Reading a Helical Binder Against Plasmodium relictum Gamete Antigen 27/25

The target is gamete antigen 27/25 (putative) from Plasmodium relictum, a protein of the malaria parasite's sexual stage, and the sequence used here may be one domain of it. The chemical problem is a mixed surface. Greasy and aromatic side chains lie beside acids, bases and polar amides, so a binder must bury the first without stranding the second. Every verdict on binding here was inferred from predicted structures, and nothing was measured.

Target sequence: MNDPVKQEDMACGGDPSFEECKLASNVELEITLRYLYKLKEESNDEAKKEAVVNYDAIVKEIANFEKQCKYKVREAMLYTMSFRISSRLSDYIFDEPLTDEYCLKLKEIFNMEEKIFQKVFLEVLEKDDVRERKKIIDNVNLIKSYLREKEKSMGITLSEQKLQNAALRIGGFICDLISLTIVPSKNFPIEPDDDNPPS

The binder was an 87-residue helical minibinder.

Starting binder sequence: NKIVQYALYLFQYYAKYKSKYRFLYLIVFFLKFLLKQVEESDDYDEDIEEEIEELIDEAEEAIDNKDDENFDEIYDEVVDVSEEMIE

The two are predicted to dock like this:
């Protein structure tokens, strides 16, 4: 039961509500789409490469959204939100020209990722124990299986690389939202991937 | 510096990326973020700034050449410089 809550009560520490996290994920999606359409207007592939790794430019787009939509992104999340926007866009913007049709396809894909984020986050919030939460967040294969199931229902087929990256973004976003309960790990080295040569 | 600490944590979490070549873009992104933190720091350190700039050049050269042969070395150095900034 979601009773109205006084602002003072919501200022207490602890886990964020699902509704707060759903809003945060919708905000990140909207900013991602705004930046996508900014990249679409860019006529030069080199300028797109520079823009997609440009921390200051992405943070400026976040600030424009905050002013226009009267939403405040927490300062601690500016880097990680910007990183996920860069990661998501760099996965796709060089595969095909950014036509209206392709951008609509990307919007559909990003909405799919959003729905799976909400599903995974609900499962994390059901656990009281930080170790059980970490098991879900770190279970990249589980999150990928949710994405595979959803893509089938939508008639979409993403490469294994793109599913892996989307699952990592979902887990990383959840880590941002409950970060005080997750301990950094230095044991995640990148392994060579012979199936993904530079094109 | 808590911001750099959190940023490094998530950078290493994303290190499970399937493609080293695609992750070089995220290395450049992270290094540019670190550079901004150095420039805004009260304890400005020119040696760290120069190290970050050299790593950016190396990562960008790898991207331009479509060559991830030195990826592990670049990655390890990025982690090392980040840890110096956290101290």
């Amino acid at each position: 039961m979601n009773d109205p809550v006084k602002q003072e009560d919501m200022a207490c520490g602890g886990d964020p509500s699902f509704e707060e996290c759903k809003l945060a994920s919708n905000v990140e999606l909207e900013i991602t789409l705004r930046y996508l359409y900014k990249l679409k207007e860019e006529s030069n592939d080199e300028a797109k490469k520079e823009a997609v790794v440009n921390y200051d430019a992405i943070v400026k787009e976040i600030a424009n959204f905050e002013k226009q939509c009267k939403y405040k992104v927490r300062e601690a999340m500016l880097y990680t939100m910007s990183f996920r926007i860069s990661s998501r866009l760099s996965d796709y913007i060089f595969d095909e020209p950014l036509t209206d049709e392709y951008c609509l396809k990307l919007k559909e894909i990003f909405n799919m990722e959003e729905k799976i984020f909400q599903k995974v986050f609900l499962e994390v919030l059901e656990k009281d124990d930080v170790r059980e939460r970490k098991k879900i967040i770190d279970n990249v294969n589980l999150i990928k299986s949710y994405l595979r199931e959803k893509e089938k229902s939508m008639g979409i087929t993403l490469s294994e690389q793109k599913l892996q990256n989307a699952a990592l973004r979902i887990g990383g976003f959840i880590c941002d939202l409950i970060s005080l309960t997750i301990v950094p790990s230095k044991n995640f080295p990148i392994e060579p991937d012979d199936d993904n040569p530079p094109s | 510096n808590k911001i750099v600490q959190y940023a490094l944590y998530l950078f290493q979490y994303y290190a499970k990326y399937k493609s080293k070549y695609r992750f070089l873009y995220l290395i450049v992104f992270f290094l540019k973020f670190l550079l901004k933190q150095v420039e805004e720091s009260d304890d400005y350190d020119e040696d760290i700034e120069e190290e970050i700039e050299e790593l950016i050049d190396e990562a960008e050269e790898a991207i331009d050449n479509k060559d991830d042969e030195n990826f592990d070395e670049i990655y390890d150095e990025v982690v090392d410089v980040s840890e110096e900034m956290i101290e």

In the starting model, the binder's helix 2 laid F29 and F33 over target residues V53, Y55 and Y79, with F29 also reaching F83. Helix 1 set Y13, Y14 and Y17 along the target helix carrying N165, L168 and R169. Charged binder residues worked at the edges: R22 paired with target D95, K32 with E50 and K36 with D56. Swaps were then tried in rounds, each on the baseline, meaning the best design so far.

The first round tried F23->G on helix 2. Judged against the starting design, the swap was predicted to confer improved binding, and it became the baseline. F23 had only grazed target F83, and G23 made no steady contact. The binder settled into a shifted pose in which its K18 formed a salt bridge with target D91. A likely reason is that a large aromatic ring doing little work was cheap to remove.

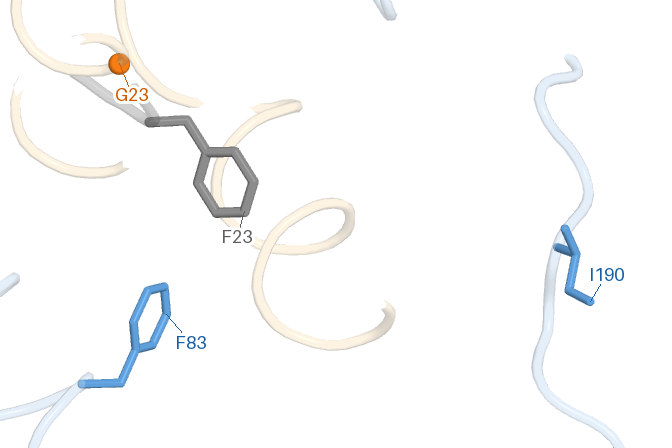
F23->G on the binder, with the old side chain in gray, the new one in orange and target residues F83 and I190 in blue. Here and below, any dashes link polar atoms that lie close in one sampled model; the text goes by what most predictions agree on, which may be fewer bonds.

The next round tried S19->P, in the loop joining helices 1 and 2. The S19->P variant showed poorer predicted binding, and the baseline stayed as it was. Neither S19 nor P19 held a steady contact with the target, but the pose shifted. Binder Y6 lost its hydrogen bond to target D176, and Y25 lost its packing on K49 and V52. The cost probably came through this shift, since proline restricts the backbone, rather than through any contact of residue 19 itself.

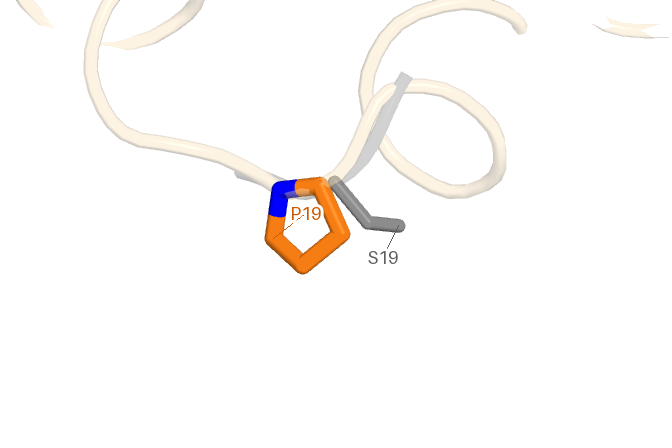
S19->P on the binder, with the old binder laid onto the new pose and no target residue close enough to be drawn.

Q5->N, on helix 1, followed. Under this swap the interface was predicted to become neither stronger nor weaker, so the baseline was kept. Q5 had no steady target contact and N5 made none. Both side chains are neutral amides, differing only slightly in length, so little change would be expected.

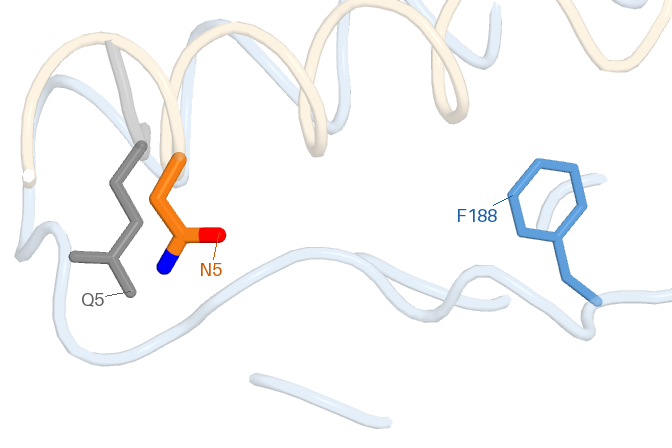
Q5->N on the binder, with target residue F188 drawn.

D64->N was tried on helix 3. The swap pushed predicted binding downward and was not carried forward. D64 had formed a salt bridge with target K49 while also sitting near the like-charged E46. The variant's modelled complex was too uncertain for its new contacts to be read. Asparagine is close to aspartate in size but carries no charge, so a lost attraction to K49 is the plausible cause, apparently outweighing any relief near E46.

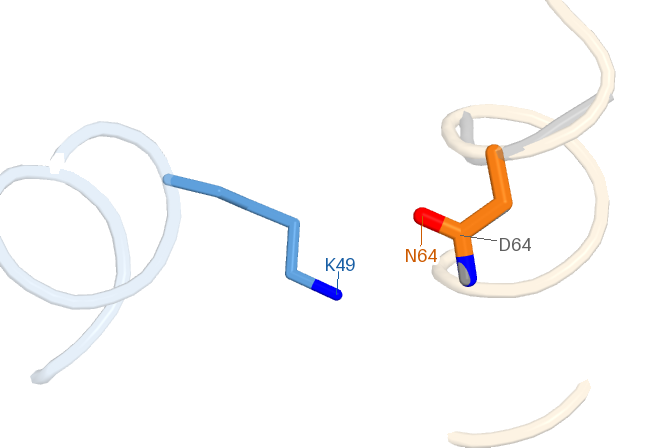
D64->N on the binder, with the variant laid onto the earlier design's pose and target residue K49 drawn.

Three swaps came together in the next round: K32->F on helix 2, E60->Y on helix 3 and D76->L on helix 4. With all three on the binder, predicted binding was far down against the baseline, which stayed in place. K32 had held a salt bridge with target E50, E60 had lain uncomfortably close to that same acid, and D76 had touched nothing steadily. No dependable pose emerged for the variant. Phenylalanine cannot replace lysine's charge beside E50, which may have contributed, but the blame cannot be divided among the three.

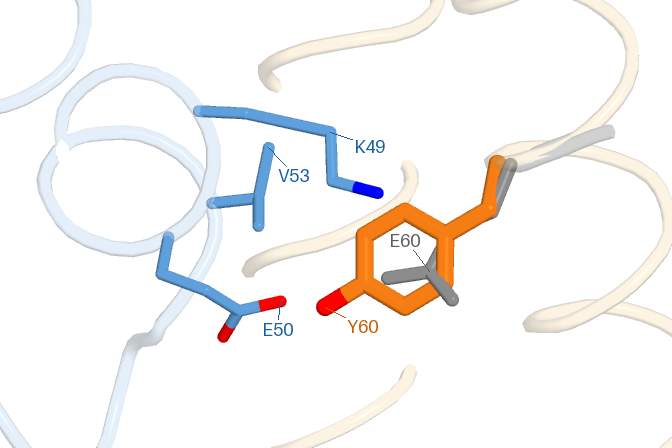
E60->Y on the binder, with the variant laid onto the earlier design's pose and target residues K49, E50 and V53 drawn.

F29->Y, on helix 2, added a single hydroxyl group. Judged against the baseline, it was predicted to confer much diminished binding, and it was dropped. F29 had packed against target V53, Y55, S82, F83 and S86, a largely greasy setting with two small serines. The variant gave no pose firm enough to show where the new ring would go. A polar hydroxyl placed among mostly nonpolar neighbors is the likeliest difficulty.

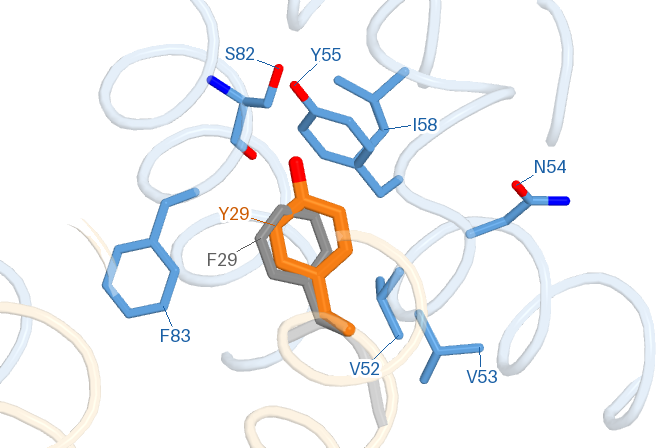
F29->Y on the binder, with the variant laid onto the earlier design's pose and target residues V52, V53, N54, Y55, I58, S82 and F83 drawn.

K18->Q was tried in the loop between helices 1 and 2. The K18->Q variant showed better predicted binding and became the new baseline. K18 had bonded to target S87 and D91, but its positive charge also lay near R169. Q18 gave up those contacts for a hydrogen bond to N165, while in the shifted pose binder Y6 packed on I182 and Y14 hydrogen-bonded to the backbone of L168. A neutral amide can pair with another amide without repelling an arginine, which may explain the gain.

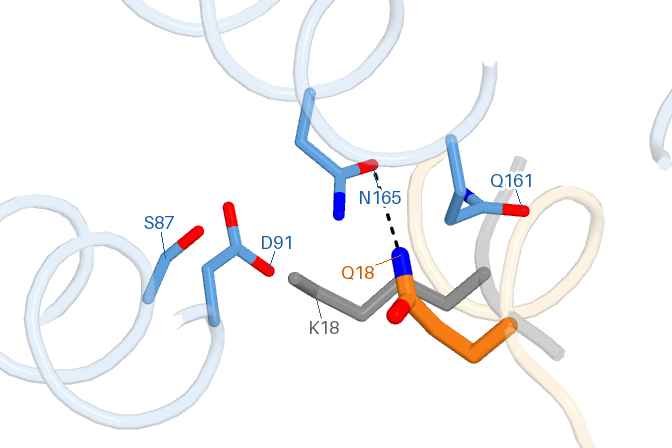
K18->Q on the binder, with target residues S87, D91, Q161 and N165 drawn.

K2->I, near the start of helix 1, exchanged a charge for a greasy side chain. Under it the interface was predicted to become neither stronger nor weaker, and the baseline stood. Neither side chain made a steady contact. Elsewhere, binder Y6 no longer packed on I182, nor Y9 on P184. These losses did not register in the predicted outcome, and the contacts do not show what offset them.

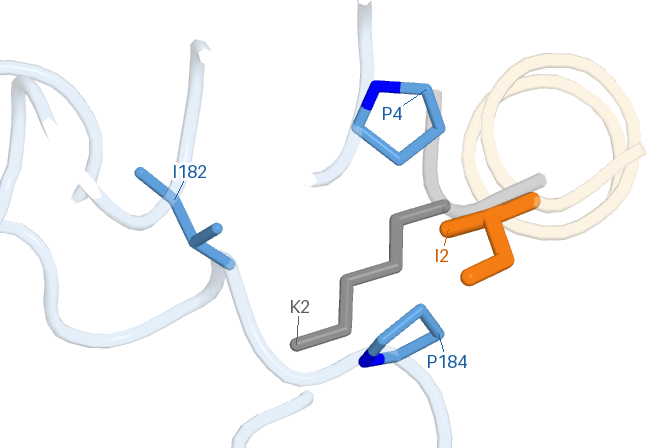
K2->I on the binder, with target residues P4, I182 and P184 drawn.

L10->F, on helix 1, put a ring where a smaller greasy side chain had been. The swap pushed predicted binding downward, so L10 was retained. L10 had packed on target Y79, T80 and F83. F10 kept T80 but moved on to G172 and C175, and the pose shifted. Y6 found new partners in D176 and L180, yet Y14 lost its hydrogen bond to the backbone of L168, and Y17 lost its backbone hydrogen bond to Q161. The bulkier ring probably did not fit the space leucine had filled.

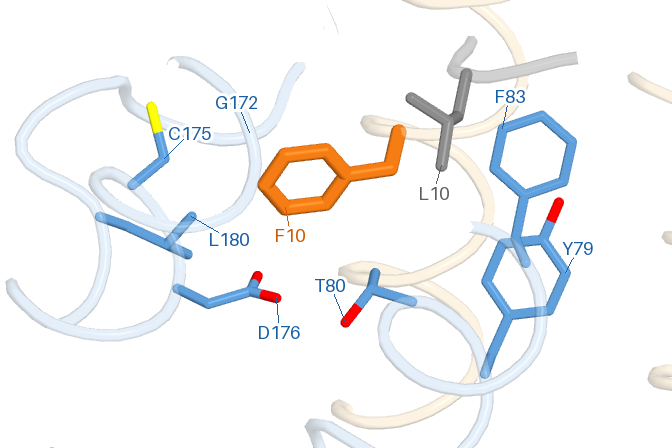
L10->F on the binder, with target residues Y79, T80, F83, G172, C175, D176 and L180 drawn.

Q18->M returned to the loop position already altered. With methionine on the binder, predicted binding was far down against the baseline, and Q18 was kept. Its hydrogen bond to target N165 disappeared, leaving M18 only a glancing touch on that residue. The pose moved and binder R22 came away from F94. Methionine cannot hydrogen-bond through its side chain as glutamine does, a reasonable explanation beside a polar amide.

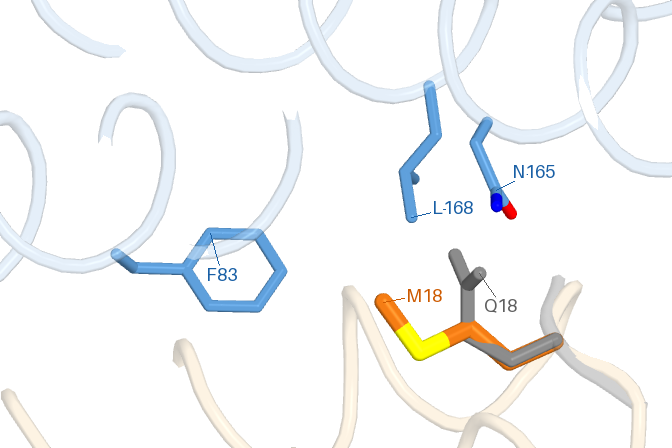
Q18->M on the binder, with the old binder laid onto the new pose and target residues F83, N165 and L168 drawn.

The next round combined Y9->S on helix 1, K32->N on helix 2 and F71->Y on helix 4. Judged against the baseline, the set was predicted to confer improved binding, and all three swaps were carried forward. S9 lost the packing of Y9 on target P184. N32 replaced the salt bridge to E50 with a hydrogen bond to the backbone of V53, and residue 71 had no steady contact before or after. Meanwhile L10 packed on F188 and Y13 hydrogen-bonded to the backbone of I190. Asparagine's ability to stay hydrogen-bonded without a charge may have helped, but no single swap can claim the gain.

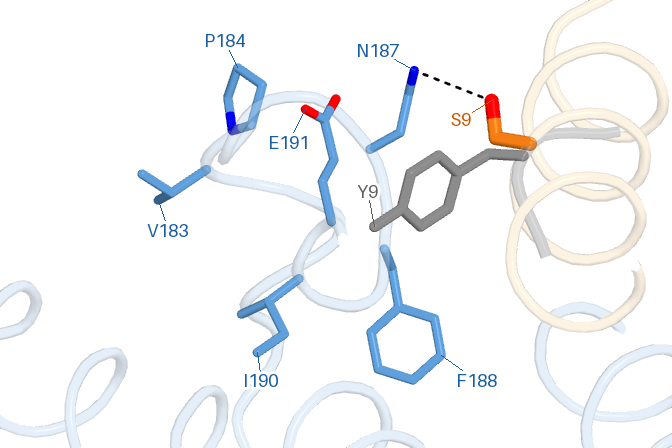
Y9->S on the binder, with target residues V183, P184, N187, F188, I190 and E191 drawn.

S19->P reappeared, now joined by L26->D on helix 2 and E69->D in a loop of the binder. The S19->P + L26->D + E69->D variant showed better predicted binding and became the baseline. P19 now packed on target Q161, D26 still lay against F83 as L26 had, and D69 touched nothing steadily. Binder Q18 gained a hydrogen bond to Q161, and R22 gained both a salt bridge with D91 and a hydrogen bond to the backbone of S87. Against this, L10 lost F83 and F188, and Y13 lost P189. The new charge pairing of R22 with D91 is a plausible source of the gain, though the swaps were never separated.

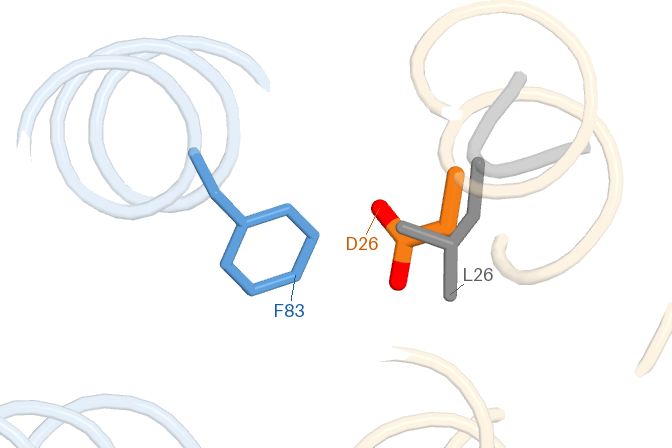
L26->D on the binder, with target residue F83 drawn.

E53->Q, on helix 3, removed a negative charge. Under it the interface was predicted to become neither stronger nor weaker, and E53 stayed. The side chain had no steady target contact in either form, so the lost charge had no close partner to miss it.

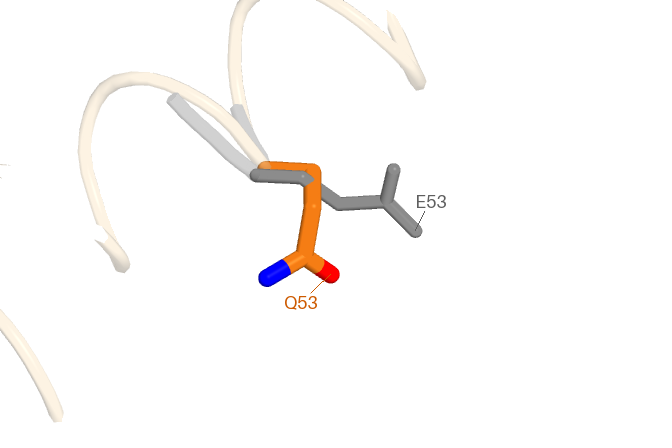
E53->Q on the binder, with no target residue close enough to be drawn.

V4->I on helix 1, G23->M on helix 2 and E49->D on helix 3 were tried together. The combination pushed predicted binding sharply downward, and none was kept. No swapped residue made a steady contact before or after. The losses lay elsewhere: binder Y17 gave up its backbone hydrogen bond to target Q161 and its packing on Q164, and Q18 lost its hydrogen bond to Q161. R22 gained a bond to S87 but came near the like-charged R169. Methionine's bulk at the former glycine may have disturbed the fit, but the contacts do not isolate a culprit.

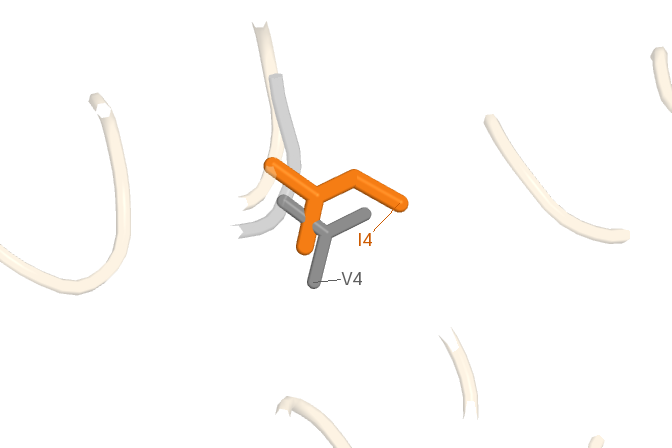
V4->I on the binder, with no target residue close enough to be drawn.

D26->I, F29->M and F33->V were made together on helix 2. With these three on the binder, predicted binding was far down against the baseline, which was retained. I26 merely brushed target F83. M29 kept V53, Y55, S82, F83 and S86 and added I58, but lost Y79, while V33 kept Y55 and Y79 and added F83. Elsewhere, Q18 lost its hydrogen bond to Q161 and Y14 its bond to the backbone of L168. Losing two aromatic rings amid the target's own aromatics may have cost more than the contact list suggests, though the three effects cannot be separated.

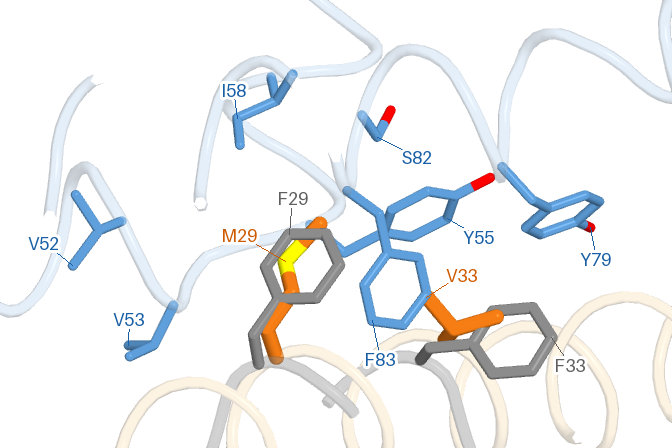
F29->M and F33->V on the binder, with target residues V52, V53, Y55, I58, Y79, S82 and F83 drawn.

The best design overall was therefore the one carrying S19->P + L26->D + E69->D on top of the earlier accepted swaps F23->G, K18->Q and Y9->S + K32->N + F71->Y. It was predicted to bind far better than the starting design.

Best binder sequence: NKIVQYALSLFQYYAKYQPKYRGLYDIVFFLNFLLKQVEESDDYDEDIEEEIEELIDEAEEAIDNKDDDNYDEIYDEVVDVSEEMIE

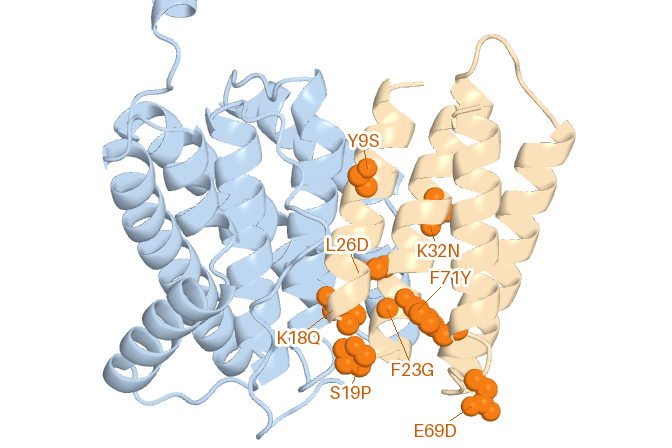
The whole complex of the best design, with the target in pale blue, the binder in pale orange and the side chains that differ from the start as orange spheres.

The predictions favor a binder that fills this target's greasy patch with well-fitted, nonpolar side chains. At 29, facing V53, Y55, Y79 and F83, phenylalanine is favored: a hydroxyl was predicted to be very costly, and methionine appeared only in a failing combination. F33 belongs to the same patch, though its own weight was never isolated. At 10, over Y79 and T80, leucine is preferred to the bulkier phenylalanine. Position 18 favors a neutral, hydrogen-bonding side chain near Q161 and N165, with glutamine ahead of both lysine and methionine. At 64, a negative charge facing K49 is worth keeping. R22 beside D91 and N32 at the backbone of V53 look useful, but their support comes from combined swaps. Glycine at 23 is favored over phenylalanine, while the case against methionine there is only suggestive. Proline at 19 depends on context, having been predicted to hurt alone and to be tolerated in company. What to avoid is extra bulk where the fit is close, polar groups buried among greasy ones, and greasy side chains where the target offers hydrogen bonds.